Mutating a minibinder against a GNAT superfamily N-acetyltransferase

Our target is a GNAT superfamily N-acetyltransferase from Microbacteriaceae.

Here is its sequence, which may be one domain of the protein: MSEELQLEHHPDVALIGRRPTVAELEELARAVDWIDHYDWSSIGAALDGTLHGVVAVRDGAVVGAARLLGDGVKYFTIHDVIVHPDHQGDGLASRIIDHLLAHIAGVAPARAWVGLFASPDAESLYNAHGFGSEEMRGMWRWVQPSGSAPESMRGRSATGDRGD

And here is the starting minibinder: EETEVEWLSGGRIYIFRVRKDDDGFDVVALVYPADDEDEELLRAEETFDDDDLPEEARESSSDAAIVYVAERARDRAREKLRERRR

Every structure, and every verdict on whether a mutation helps, hurts or leaves binding alone, is computed rather than measured.

We begin with D63E+V67H, in the binder's first helix. Asp63 rests against the target's Arg18 and forms a salt bridge with it, close to the like-charged Glu24, while Val67 grazes the target's Ile16. The result is a large predicted loss. The variant cannot be placed reliably on the target, so we have no new contacts to read. Two larger side chains may crowd this face of the helix.

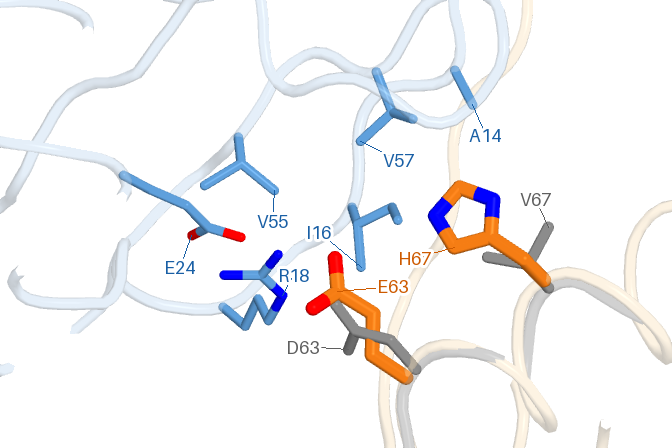
D63E+V67H, laid onto the parent's pose near target Ile16, Arg18, Glu24 and Val57, with old side chains gray, new ones orange and target residues blue. In every panel, a dashed line is a polar contact in that particular model; the description keeps to bonds found in a majority of the models.

The second trial, E6V+W7N, moves to the binder's first strand. Glu6 lies against the target's Leu15, their backbones hydrogen-bonded, and Trp7 covers the target's Asp12 and Ala14. This pair is predicted to bind far worse, and no dependable complex emerges. Losing the broad tryptophan ring could matter, but we cannot separate that from the change next door.

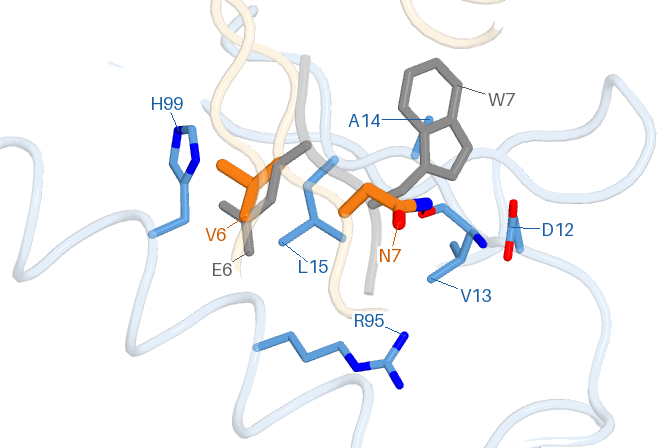
E6V+W7N, with target Asp12, Ala14, Leu15, Arg95 and His99.

Next is E4A+E6N. These two glutamates make backbone hydrogen bonds to the target's Gly17 and Leu15, respectively. Predicted affinity is much lower, and the binder's position becomes uncertain. Alanine and asparagine could make the same backbone bonds, so perhaps the side chains help hold the strand in shape.

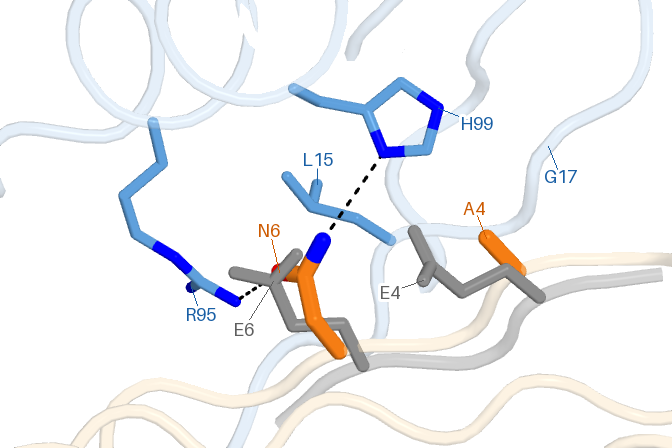
E4A+E6N, with target Leu15, Gly17, Arg95 and His99.

In L8I+D63H, we change Leu8, which leans on the target's Arg95, and Asp63, the salt-bridge partner of its Arg18. The variant scores below the parent sequence. Ile8 still meets Arg95, His63 touches and hydrogen-bonds to Arg18, and the binder's Val5 gains contact with target Ile16. A hydrogen bond may be a poor substitute for the charge pair, although the branched isoleucine could also contribute.

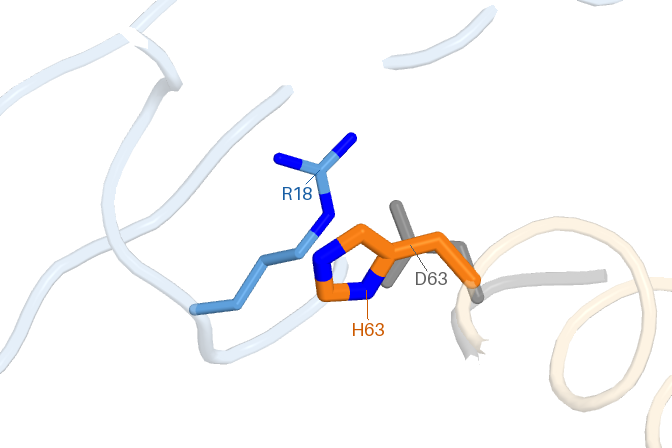
D63H beside target Arg18.

Now take L8F+V67A, which enlarges the leucine on target Arg95 and shrinks the valine that brushes target Ile16. This is predicted to be very damaging, and it yields no trustworthy binding arrangement. The ring may be too bulky, or the alanine may leave a gap.

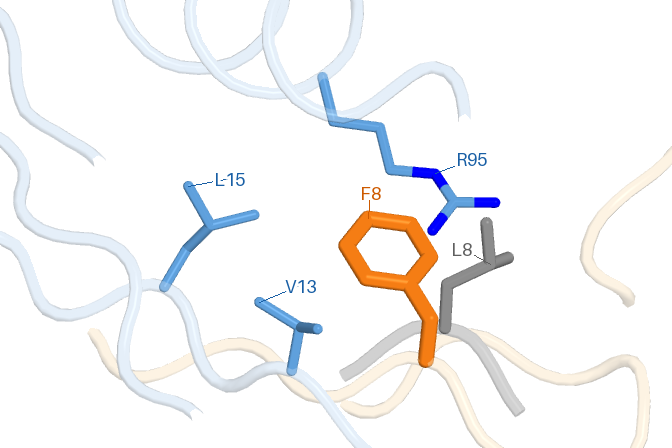
L8F, with target Val13, Leu15 and Arg95.

The sixth trial is S9R. Ser9, on the binder's first strand, only just reaches the target's Asp12. Here we get a predicted gain. Arg9 forms a salt bridge with that loop aspartate, and its added reach and positive charge are the likely explanation. S9R joins the parent sequence.

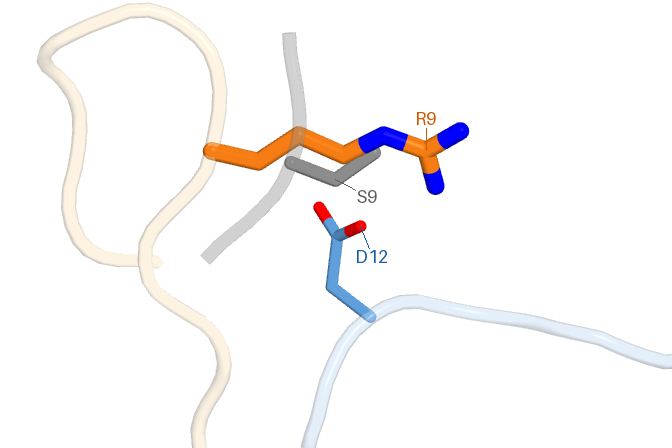
S9R beside target Asp12.

L42Q takes us to the binder's fourth strand, where Leu42 has no lasting contact with the target. The variant is predicted to bind much worse. Gln42 has no such contact either, so the interface offers no explanation. Possibly the leucine supports the binder's own fold in a way that a polar residue cannot.

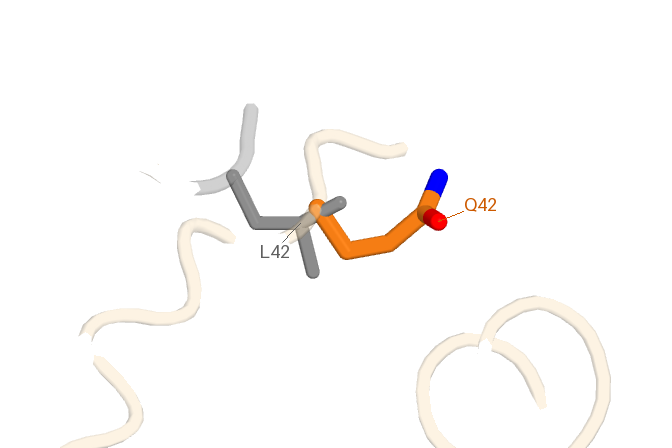
L42Q, with no target residue near enough to draw.

Back in the helix, we have I66L+R74M. Neither residue holds a steady target contact in the current parent sequence, although Arg74 paired with target Asp12 in the starting design. Predicted affinity is higher, and both mutations are carried forward. Leu66 lightly touches target Ile16, Met74 finds no steady partner, and the binder's Asp63 stops packing against Arg18 while keeping the salt bridge. These small shifts hardly explain the gain. The helix may sit better, but neither mutation can take the credit alone.

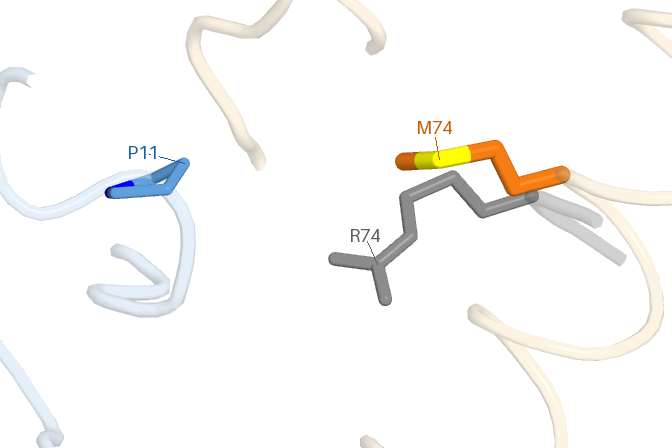
R74M near target Pro11.

The ninth trial is E4R+D63V. Glu4 bonds to the backbone of target Gly17, and Asp63 now sits against target Ile16 as well as pairing with Arg18. We see a large predicted loss. Arg4 keeps the backbone bond, Val63 nestles against target Ile16 and Val57, and the binder's Val5 also packs against Ile16. The extra hydrophobic contact apparently cannot make up for the missing salt bridge, the reversed charge at position 4, or both.

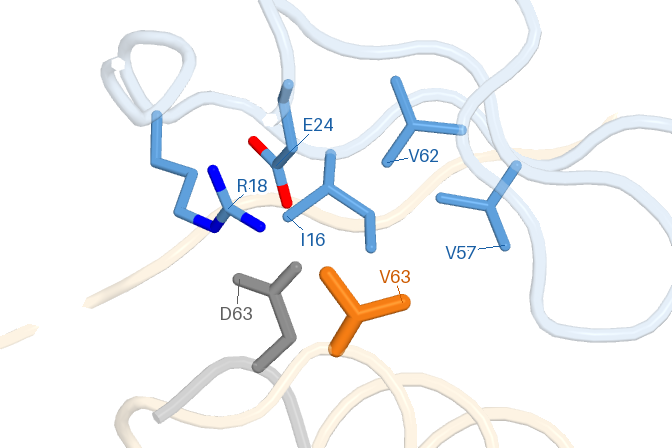
D63V, with target Ile16, Arg18, Glu24, Val57 and Val62.

What about E4D, which shortens the glutamate bonded to target Gly17? Predicted affinity is essentially unchanged, and the parent sequence stays. Asp4 makes the same hydrogen bond, presumably because a link between backbones depends little on side-chain length.

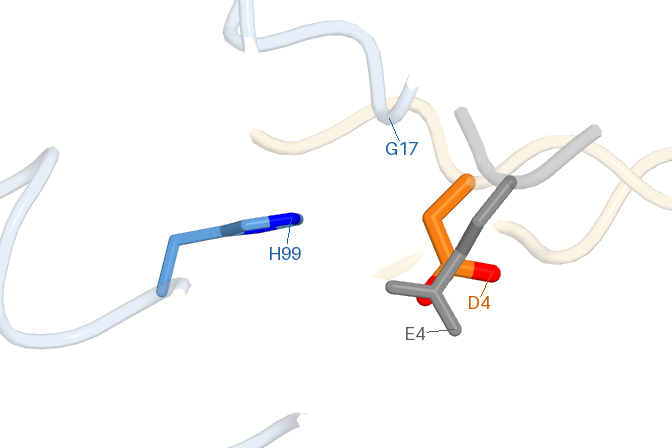
E4D, with target Gly17 and His99.

V5W+D63Y introduces two aromatic rings. Val5 skims the target's Ala14, Leu15 and Ile16, and Asp63 engages its Ile16 and Arg18. The variant scores far below the parent sequence, with no convincing placement on the target. Tyrosine cannot supply the salt bridge, and either ring might push the partners apart.

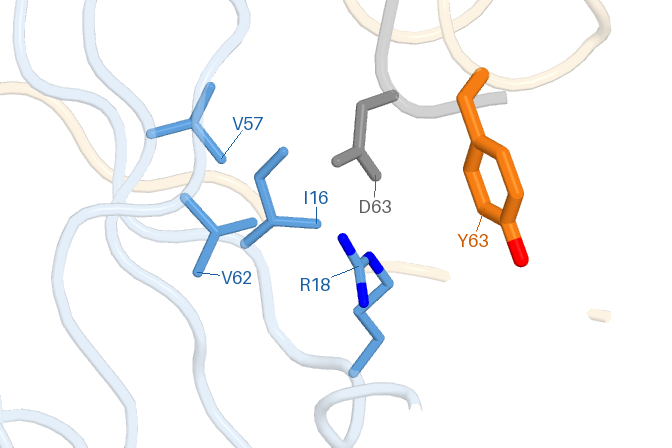
D63Y, laid onto the parent's pose, with target Ile16, Arg18, Val57 and Val62.

Then comes E4S+L8M, at the residues that meet target Gly17 and Arg95. The pair is predicted to be tolerated, with no clear gain, and is not kept. Ser4 preserves the backbone bond and Met8 lies along Arg95. This suggests that position 4 can do without a negative charge, at least alongside this methionine.

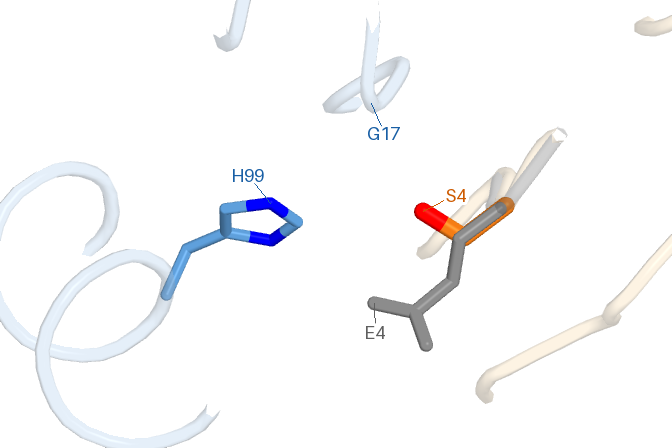
E4S, with target Gly17 and His99.

With L8W, we change only the leucine resting on target Arg95. It is predicted to bind worse. Trp8 still contacts Arg95, so no lost partner accounts for the result. A big, rigid ring may simply fit less comfortably against the target's helix.

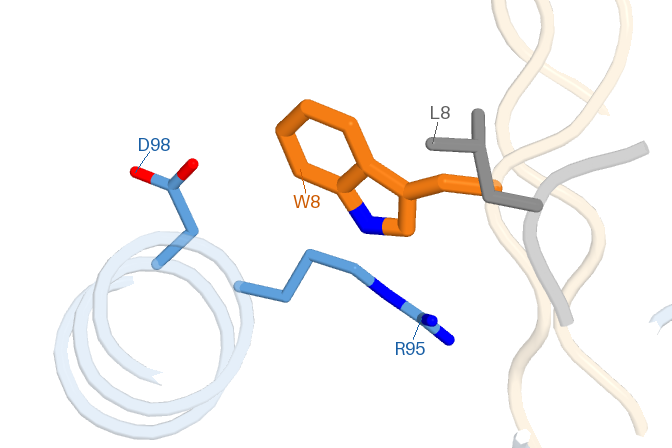
L8W, with target Arg95 and Asp98.

L8M replaces that same leucine on target Arg95, this time with Glu4 left in place. It scores about level with the parent sequence, which we retain. Met8 maintains the contact, and the binder's Glu6 picks up a backbone hydrogen bond to Arg95. Flexible and similar in size, methionine can probably follow the arginine's hydrocarbon stem much as leucine does.

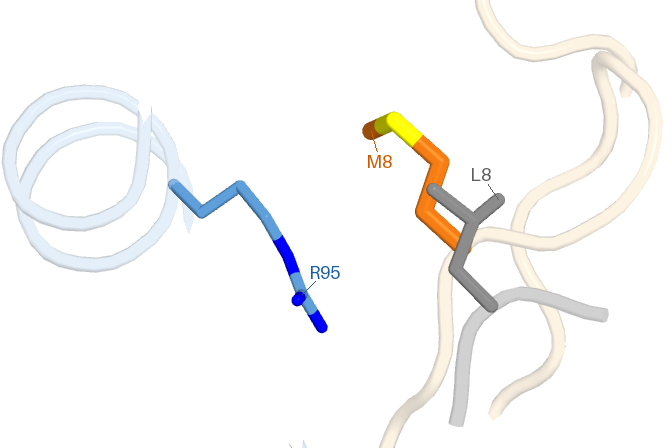
L8M beside target Arg95.

Now consider W7I+V67I. Trp7 lies over target Asp12 and Ala14, while Val67 is in faint contact with target Ile16. Together the mutations are predicted to be neutral, and neither is adopted. Ile7 only brushes target Ala14 and Arg95, whereas Ile67 settles against Ala14, Ile16 and Val57. The binder's Glu6 trades a hydrogen bond to target His99 for a salt bridge with Arg95, and its Glu37 approaches the like-charged target Asp98. Better packing from the helix may offset what the strand gives up.

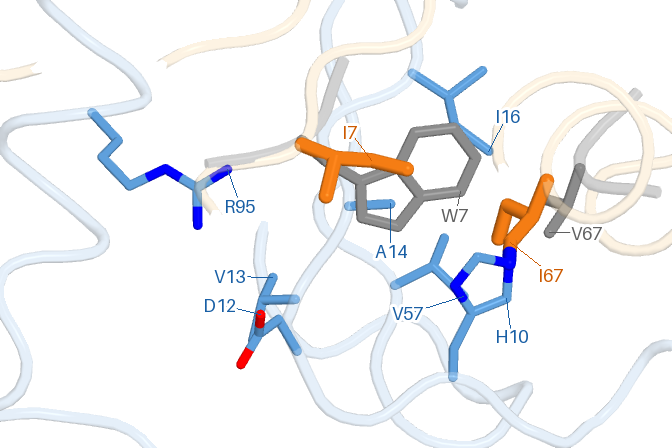
W7I+V67I, with target Asp12, Ala14, Ile16, Val57 and Arg95.

The best design overall is therefore S9R+I66L+R74M. It has a confidently modelled interface and is predicted to bind far better than the starting design.

Here is its sequence: EETEVEWLRGGRIYIFRVRKDDDGFDVVALVYPADDEDEELLRAEETFDDDDLPEEARESSSDAALVYVAERAMDRAREKLRERRR

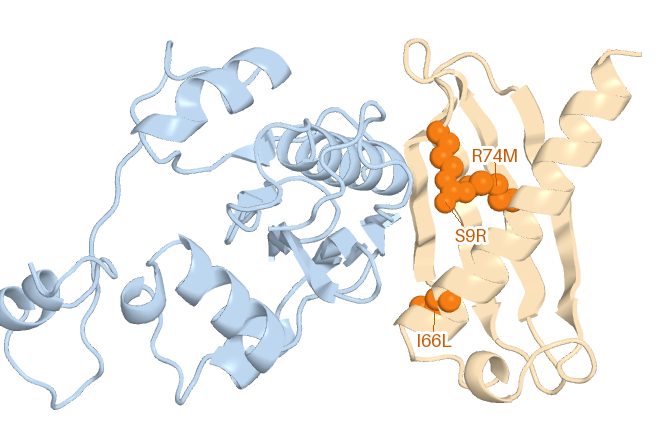
The whole final complex, with the target pale blue, the binder pale orange and the side chains changed by S9R+I66L+R74M as orange spheres.

So what does this target want? The predictions favor a binder strand whose backbone, at positions 4 and 6, pairs with target Gly17 and Leu15. Position 4 accepts glutamate, aspartate or, with Met8, serine. Glu6, which also bonds to target His99, seems worth keeping, though it was only replaced in double mutations. Trp7 covers target Asp12 and Ala14, and isoleucine there is tolerated in company with Ile67. Against target Arg95, position 8 is best served by leucine or methionine.

The predictions also favor arginine at position 9, although its salt bridge to target Asp12 is not among the final model's steady contacts. In the helix, they prefer Leu66 and Met74 as a pair, with aspartate at 63 facing target Arg18. Every variant lacking that aspartate fares worse, even with glutamate, though each carries a second mutation. And they argue against aromatic bulk at position 8, and against putting polar glutamine in place of Leu42, even though that leucine has no steady contact with the target.